Target, a DUF2787 family protein from Vibrio: MSTKLDALTKLNFQPDNINTAPFPTSSKLTEYLVSIVASHIEDNDALVDALNQNNNILLSFNDSTYSRKYGGWCPIEISIERESDGLWHYKYIFEGGFVPITYEFLKDGFWINGMEFNCYATYDNWEECFLSNVEMEVFDQVEVIHH

Starting design, a 94-residue minibinder: SKFFELINSRLQKPKDEEEFVEKFKEIYEELDDPEDKDYVAELFEDRKEELEEIAEESPDLSEKEERKKIIKVAQKLRQELLEVFFEREKRRNQ

Predicted complex (target, then binder):
């Protein structure tokens, strides 16, 4: 039996087990990402085993109409990794447009394409916009991937 | 940098053409190189024309469809301006 709850428990991937410190990642984002993972692992023991083995969850959000010529919403990847303490941590956010941008959640700070940013307002704005885009259903392809 | 934050923050979700123009002006005022200013202004005019086309379609669009189209135009400009930002950073680091 691989209910959503059973699979999330095996992964220890519940909102309380996602450590966002020191970044002000909202409960709304975390609960949304958990719901996405839950829907992908339901009745999918192979995926659960792969995620649990690799300690990495990669969420991929795509607008199938995106192109450099016509615009749209560039691909978004969110990487979450489980550490030895069993807790999950945000590792990076990747915007895969024709000018790619990587936002890194590091112990010594928040970095964008190798430039250190000590202002969490940039992160807050990103999150607000991402959640708004989710609400508008701009991403028509959502995947949960392992590495 | 203030320029990067303005591009990334202010162009993501304009509600209409008036807000788009207002947010662009904030970005434009952060540039001091005349050639960069001219190029950015050209990009803005191209995107403004696209917004005018959306306005002409507006009676046939739902509120949600119109907002998505406006945001799509803003996202295109955002990517173009990010390219300007990173080219400026390369010049500073040579």
């Amino acid at each position: 039996m691989s209910t959503k709850l059973d699979a999330l428990t095996k992964l220890n991937f519940q909102p309380d087990n996602i450590n966002t410190a020191p970044f002000p990642t909202s409960s709304k984002l975390t609960e949304y990402l958990v719901s996405i993972v839950a829907s992908h692992i339901e009745d999918n023991d192979a995926l659960v085993d792969a995620l649990n083995q690799n300690n990495n969850i990669l969420l991929s959000f795509n607008d199938s109409t995106y192109s450099r010529k016509y615009g749209g919403w560039c691909p978004i990847e969110i990487s979450i990794e489980r550490e030895s303490d069993g807790l999950w941590h945000y590792k990076y956010i990747f915007e895969g447009g024709f000018v790619p941008i990587t936002y890194e959640f590091l112990k010594d700070g928040f970095w964008i394409n190798g430039m250190e940013f000590n202002c969490y307002a940039t992160y807050d704005n990103w999150e607000e916009c991402f959640l708004s885009n989710v609400e508008m259903e701009v991403f028509d392809q959502v995947e949960v991937i392992h590495h | 940098s203030k320029f990067f934050e303005l591009i990334n923050s202010r162009l993501q979700k304009p509600k209409d053409e008036e807000e788009f123009v207002e947010k662009f002006k904030e970005i434009y005022e952060e540039l001091d190189d005349p050639e960069d200013k001219d190029y950015v202004a050209e990009l803005f005019e191209d995107r403004k024309e696209e917004l005018e086309e959306i306005a002409e379609e507006s009676p046939d669009l739902s509120e949600k469809e119109e907002r998505k189209k406006i945001i799509k135009v803003a996202q295109k400009l955002r990517q173009e301006l990010l390219e300007v930002f990173f080219e400026r950073e390369k010049r500073r680091n040579q």

The binder's first helix and the following loop lie against target Ile101, Tyr103, Phe117 and the helix bearing Asn125 and Cys129. Its fourth helix runs past target Met136 and across loops containing Arg68, Trp73, Phe98 and Val99. All structures and binding outcomes here are computer predictions, not measurements. Each design makes replacements in the parent, the best binder so far, and is compared with it.

## Design 1: positions 79 and 86

With glutamate in place of Gln79 and tyrosine in place of Phe86, both in the fourth helix, predicted affinity increases. Glu79 keeps a hydrogen bond to the backbone of target Phe98, loses one to Val99 and gains one to Tyr66. Tyr86 trades packing on target Asn113 and Met115 for a hydrogen bond to Asn113. Either new bond may help, and both replacements enter the parent.

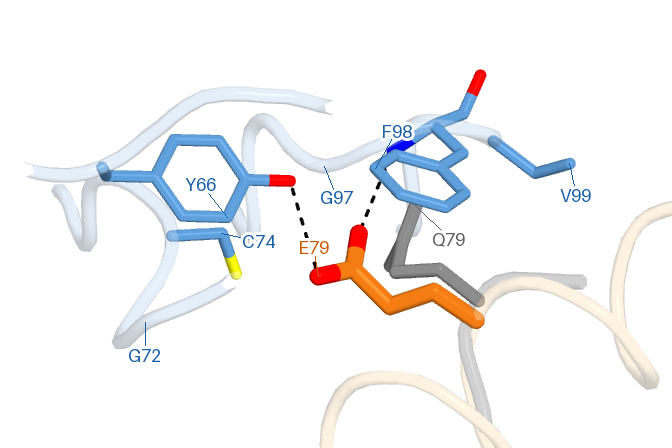
Glutamate in place of Gln79 near target Tyr66 and Phe98, with old side chains gray, new ones orange and target residues blue. These views use one predicted model apiece and draw its polar contacts as dashes; the text goes by what most predictions agree on, which may be fewer bonds.

## Design 2: positions 8 and 79

Glutamine in place of Asn8 and methionine in place of Glu79 are predicted to be very damaging. In the first helix, Gln8 adds contacts with target Tyr103 and Thr122. Met79 still rests on target Phe98 but cannot make glutamate's hydrogen bonds, which is the likelier cost.

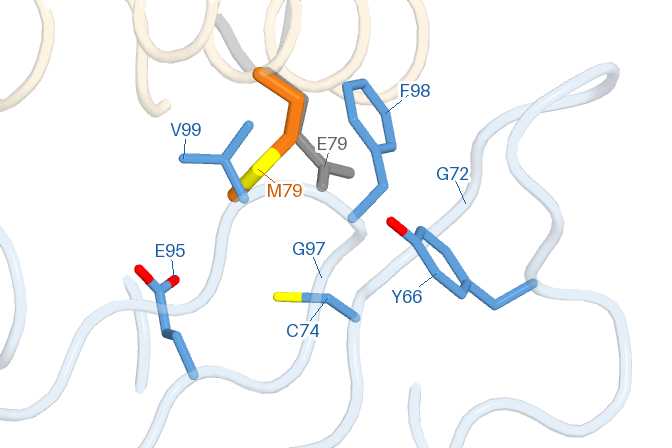
Methionine in place of Glu79, with target Tyr66 and Phe98.

## Design 3: positions 83 and 86

Aspartate in place of Glu83, with phenylalanine in place of Tyr86, ranks lower. The shorter acid loses the salt bridge to target Arg68 and the packing on Phe98. Phe86, lacking a hydroxyl, packs on target Asn113 without hydrogen bonding. Either loss could matter.

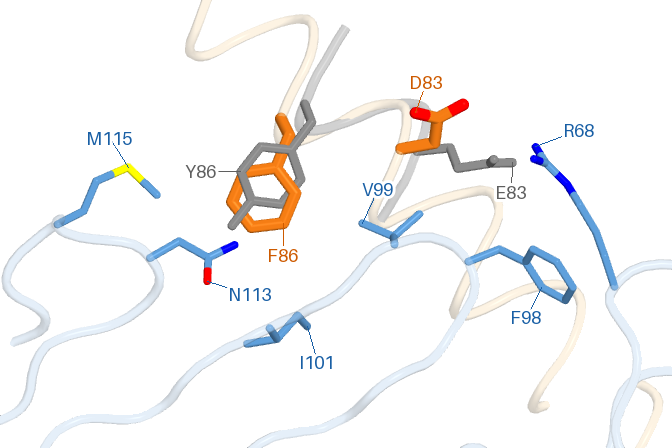
Aspartate in place of Glu83 and phenylalanine in place of Tyr86, with target Arg68 and Asn113.

## Design 4: positions 78 and 83

For histidine in place of Arg78 and aspartate in place of Glu83, the predicted effect is negative. Shorter and mostly uncharged, His78 loses the salt bridge to target Glu95. Asp83 does reach target Arg68 this time, but it leaves Phe98 and Val99, and the binder shifts position.

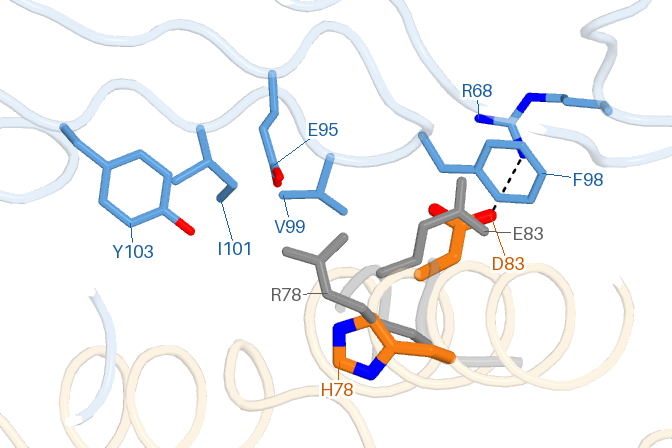
Histidine in place of Arg78 and aspartate in place of Glu83, with target Glu95 and Arg68.

## Design 5: positions 1 and 68

Predicted affinity decreases with aspartate in place of Ser1 and tyrosine in place of Lys68. The binder's tip loses only a faint contact with target Phe117. Tyr68 keeps target Trp73 but loses Val138, so a flexible lysine may fit here better than a rigid ring.

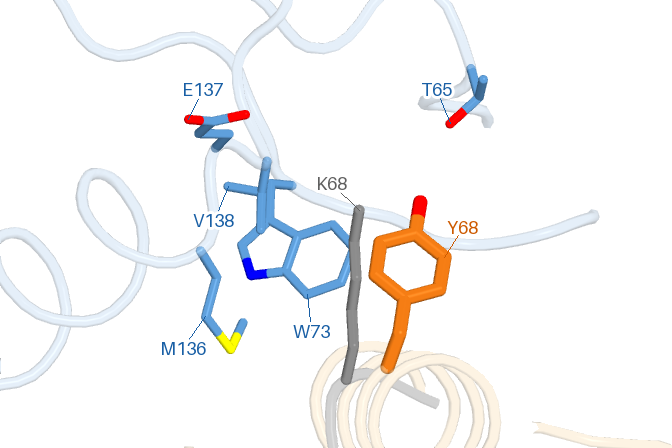
Tyrosine in place of Lys68, with target Trp73 and Val138.

## Design 6: positions 4 and 79

A design with tyrosine in place of Phe4 and methionine in place of Glu79 ranks far lower. Its placement is too uncertain for contacts to be read. The parent's Phe4 lies on hydrophobic target Ile112 and Phe117, where a hydroxyl may fit poorly, but Met79, shared with design 2, is also suspect.

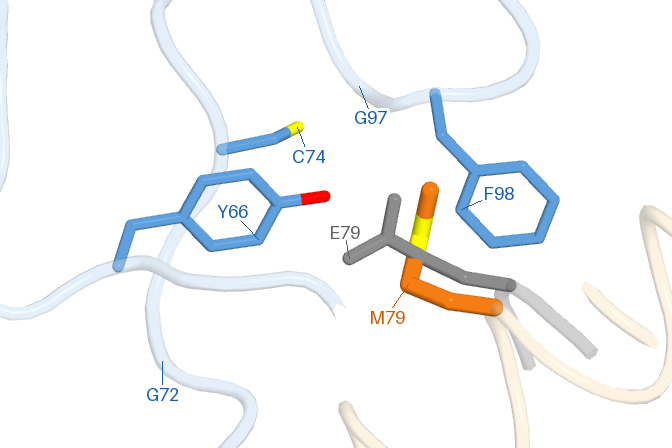
Methionine in place of Glu79, with target Tyr66 and Phe98.

## Design 7: positions 1 and 4

Threonine in place of Ser1 and leucine in place of Phe4 have a negative predicted effect. Thr1 makes no lasting contact, while Leu4 keeps target Ile112 but loses Phe117. Leucine probably covers this hydrophobic patch less fully than an aromatic ring.

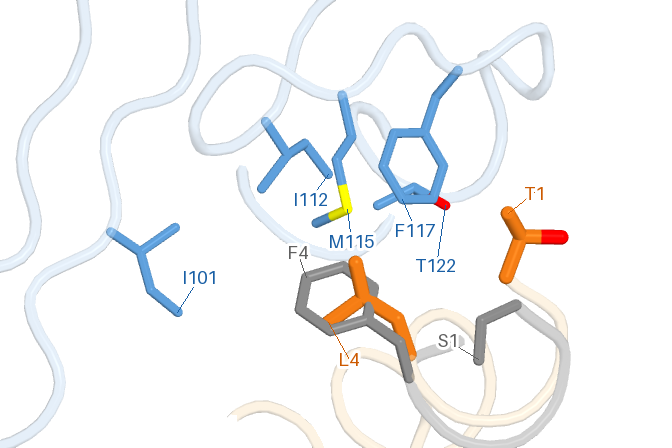
Threonine in place of Ser1 and leucine in place of Phe4, with target Ile112 and Phe117.

## Design 8: positions 79 and 80

With lysine in place of Glu79 and glutamine in place of Glu80, the design ranks lower. Lys79 leaves target Tyr66 and Phe98 for a salt bridge with Glu95 and backbone hydrogen bonds to Gly96 and Val99. These apparently fail to compensate, although Gln80 also loses a marginal contact with target Phe98.

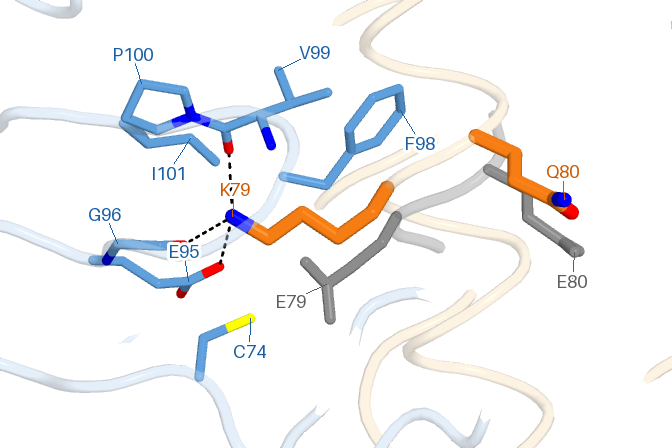
Lysine in place of Glu79 and glutamine in place of Glu80, with target Glu95 and Phe98.

## Design 9: positions 5 and 79

Predicted affinity decreases sharply with threonine in place of Glu5 and isoleucine in place of Glu79. No reliable bound arrangement emerges. The parent's Glu5 only grazes the target, so suspicion falls on again putting a nonpolar side chain at position 79.

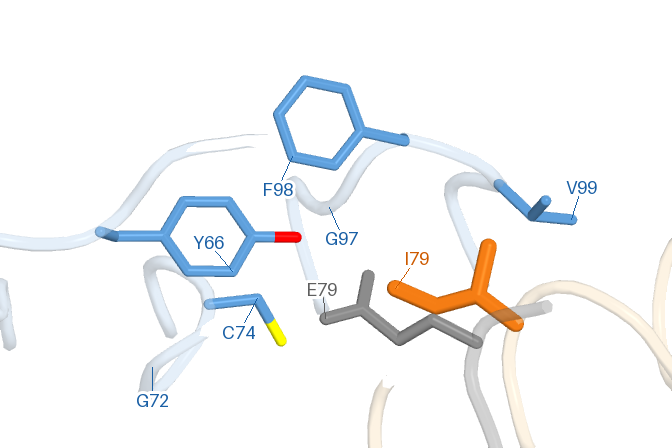
Isoleucine in place of Glu79, with target Tyr66 and Phe98.

## Design 10: positions 76 and 82

Arginine in place of Lys76 and phenylalanine in place of Leu82 are predicted to be damaging. Arg76 keeps the hydrogen bond to the backbone of target Lys69 and adds Gly71, while Phe82 still covers Val99 and Ile101. Binder Ser9 loses its packing on target Asn125, but the contacts give no clear explanation.

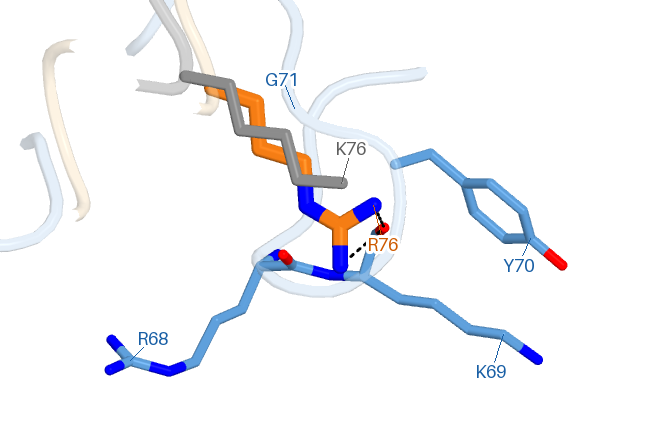
Arginine in place of Lys76, with target Lys69 and Gly71.

## Design 11: positions 12 and 76

The predicted effect of leucine in place of Gln12 and proline in place of Lys76 is negative. Leu12, in the binder's loop, hardly reaches target Cys129, and neighboring Lys13 loses its hydrogen bond to target Ser132. Pro76 exchanges the bond to target Lys69 for contact with Gly71, and may also strain the fourth helix.

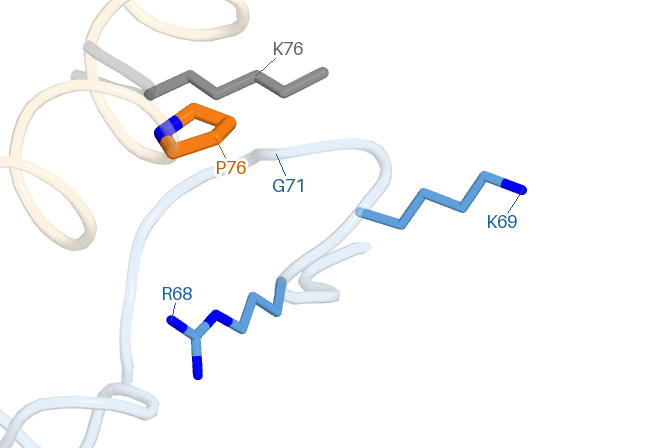
Proline in place of Lys76, with target Lys69 and Gly71.

## Design 12: positions 71 and 79

Alanine in place of Ile71 and glutamine in place of Glu79 are predicted to be tolerated, with no clear gain, so the parent stays. Ala71 still touches target Met136. Gln79 loses target Tyr66 but keeps the backbone bond to Phe98, suggesting that this bond matters more than charge. New salt bridges from binder Lys64 and Arg67 to target Glu137 and Glu135 could also mask a loss.

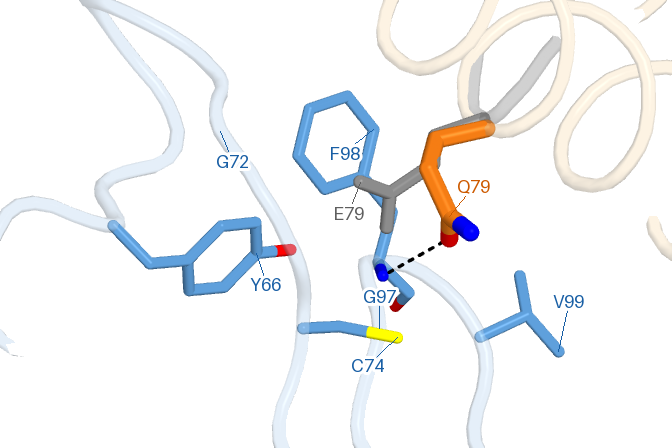
Glutamine in place of Glu79, with target Tyr66 and Phe98.

## Design 13: positions 80 and 82

Methionine in place of Glu80, with isoleucine in place of Leu82, ranks lower. Both keep their predecessors' contacts, brushing target Phe98 and packing on Val99 and Ile101, respectively. Beyond binder Lys68 leaving target Val138, the contacts do little to explain the drop.

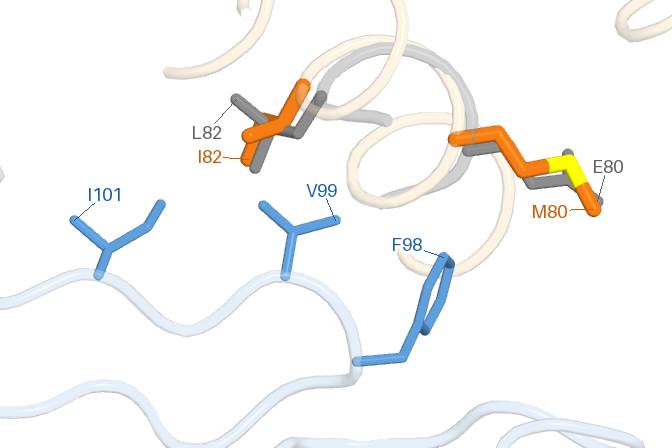
Methionine in place of Glu80 and isoleucine in place of Leu82, with target Phe98, Val99 and Ile101.

## Design 14: positions 64 and 75

Predicted affinity is essentially unchanged with isoleucine in place of Lys64 and glutamate in place of Gln75. Position 64 loses target Met136, and position 75 loses faint contacts with Gly72 and Trp73. These contacts seem dispensable, and neither replacement is kept.

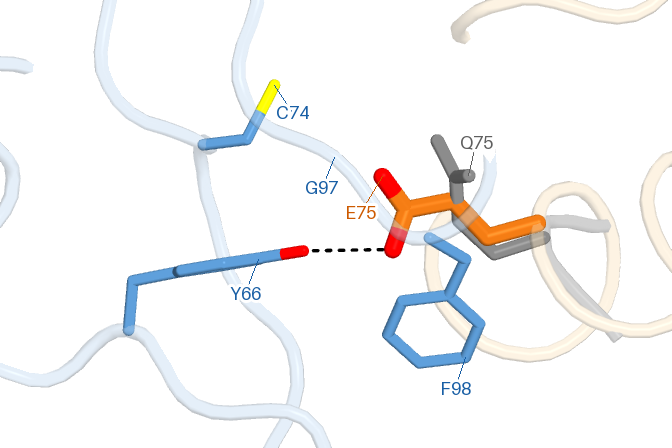
Glutamate in place of Gln75 near target Tyr66 and Phe98, with the old binder overlaid on the new pose.

## Design 15: positions 71 and 72

For valine in place of Ile71 and histidine in place of Lys72, the predicted effect is strongly negative. Val71 keeps target Met136. His72 gains hydrogen bonds to target Asp63 and Thr65 but leaves Trp73, as does binder Lys68. Since even alanine is tolerated at 71 in design 12, histidine is the likelier cause, perhaps through disturbed packing around that tryptophan.

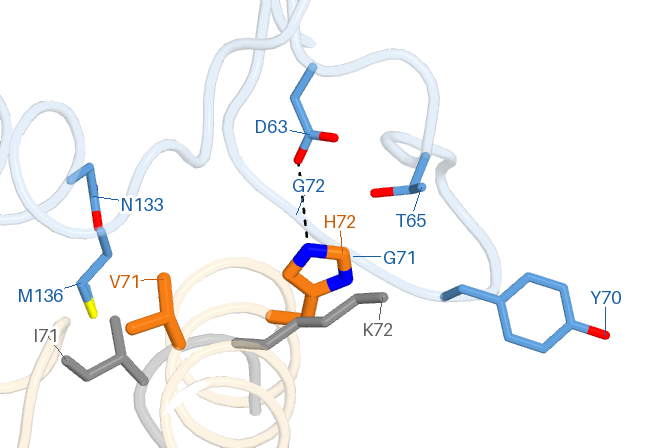
Valine in place of Ile71 and histidine in place of Lys72, with target Asp63, Thr65 and Met136.

## Design 16: positions 12 and 13

Arginine in place of Gln12 and asparagine in place of Lys13 are predicted to be advantageous. Both still pack on target Cys129. Long and positively charged, Arg12 adds a salt bridge to target Glu95 and a hydrogen bond to Tyr103, while Asn13 bonds to Asn133 instead of Ser132. This extra polar anchoring plausibly explains the gain, and the pair joins the parent.

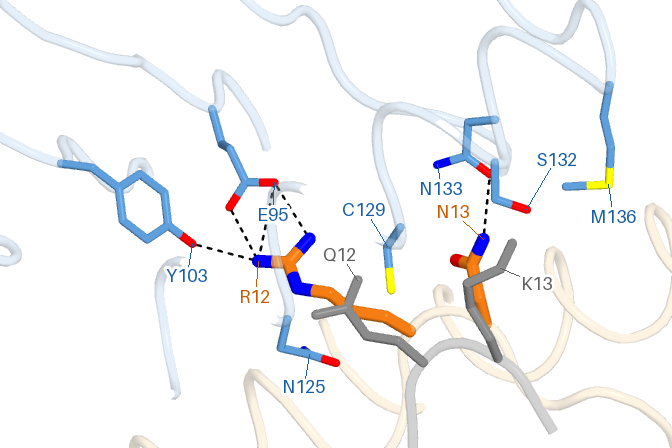
Arginine in place of Gln12 and asparagine in place of Lys13, with target Glu95, Tyr103 and Asn133.

## Design 17: positions 9 and 86

With arginine in place of Ser9 and tryptophan in place of Tyr86, the design ranks about level. Arg9 packs on target Asn125, where serine made a backbone hydrogen bond. Trp86 likewise exchanges the bond to target Asn113 for packing on it and Met115. The trades may balance, and the parent stands.

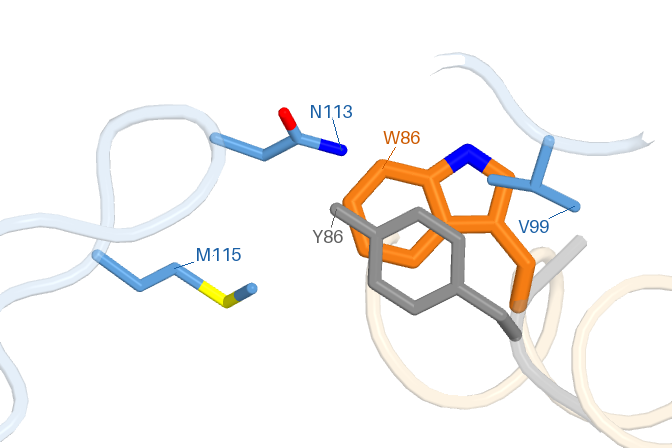
Tryptophan in place of Tyr86, with target Val99, Asn113 and Met115.

## Design 18: positions 75 and 76

With asparagine in place of Gln75 and leucine in place of Lys76, predicted affinity increases. Asn75 swaps packing on target Trp73 for a hydrogen bond to the Gly72 backbone. Leu76 gives up the bond to target Lys69 and lays its hydrophobic side chain on Phe98. Either could supply the gain, and both are kept.

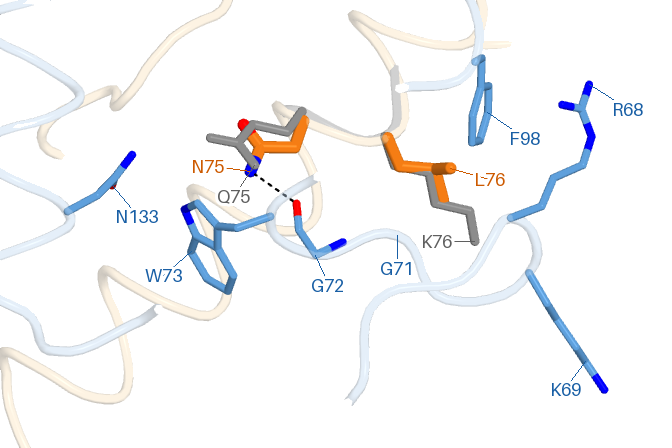
Asparagine in place of Gln75 and leucine in place of Lys76, with target Gly72 and Phe98.

## What the predictions favor

Design 18 is the best overall, ranking far higher than the start, with a confidently modelled interface. It carries Arg12, Asn13, Asn75, Leu76, Glu79 and Tyr86.

Final design: SKFFELINSRLRNPKDEEEFVEKFKEIYEELDDPEDKDYVAELFEDRKEELEEIAEESPDLSEKEERKKIIKVANLLREELLEVFYEREKRRNQ

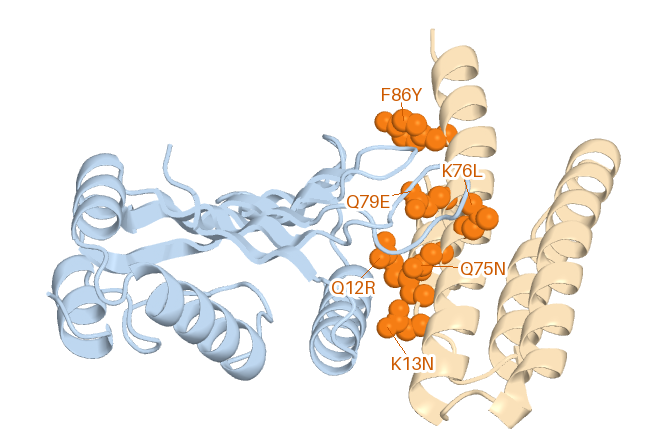
The final complex, with the target pale blue, the binder pale orange and side chains that differ from the start as orange spheres.

Because replacements come in pairs, individual preferences remain inferences. The predictions most clearly favor glutamate, or possibly glutamine, at binder position 79, hydrogen bonding to the backbone of target Phe98. Around it, they favor Leu76 against that ring, Asn75 at the backbone of target Gly72, Glu83 reaching target Arg68, and tyrosine or tryptophan at 86 over target Val99. Binder Lys72 suits target Trp73, and Lys68 suits Met136.

At the binder's other end, they favor Phe4 on the hydrophobic patch around target Ile101, a long positive side chain at 12 for target Glu95 and Tyr103, and a small amide at 13 for target Asn133.

The predictions argue most strongly against nonpolar side chains at 79 and histidine at 72. More tentatively, they discourage lysine at 79, shortening Glu83, and replacing Phe4, Arg78 or Leu82.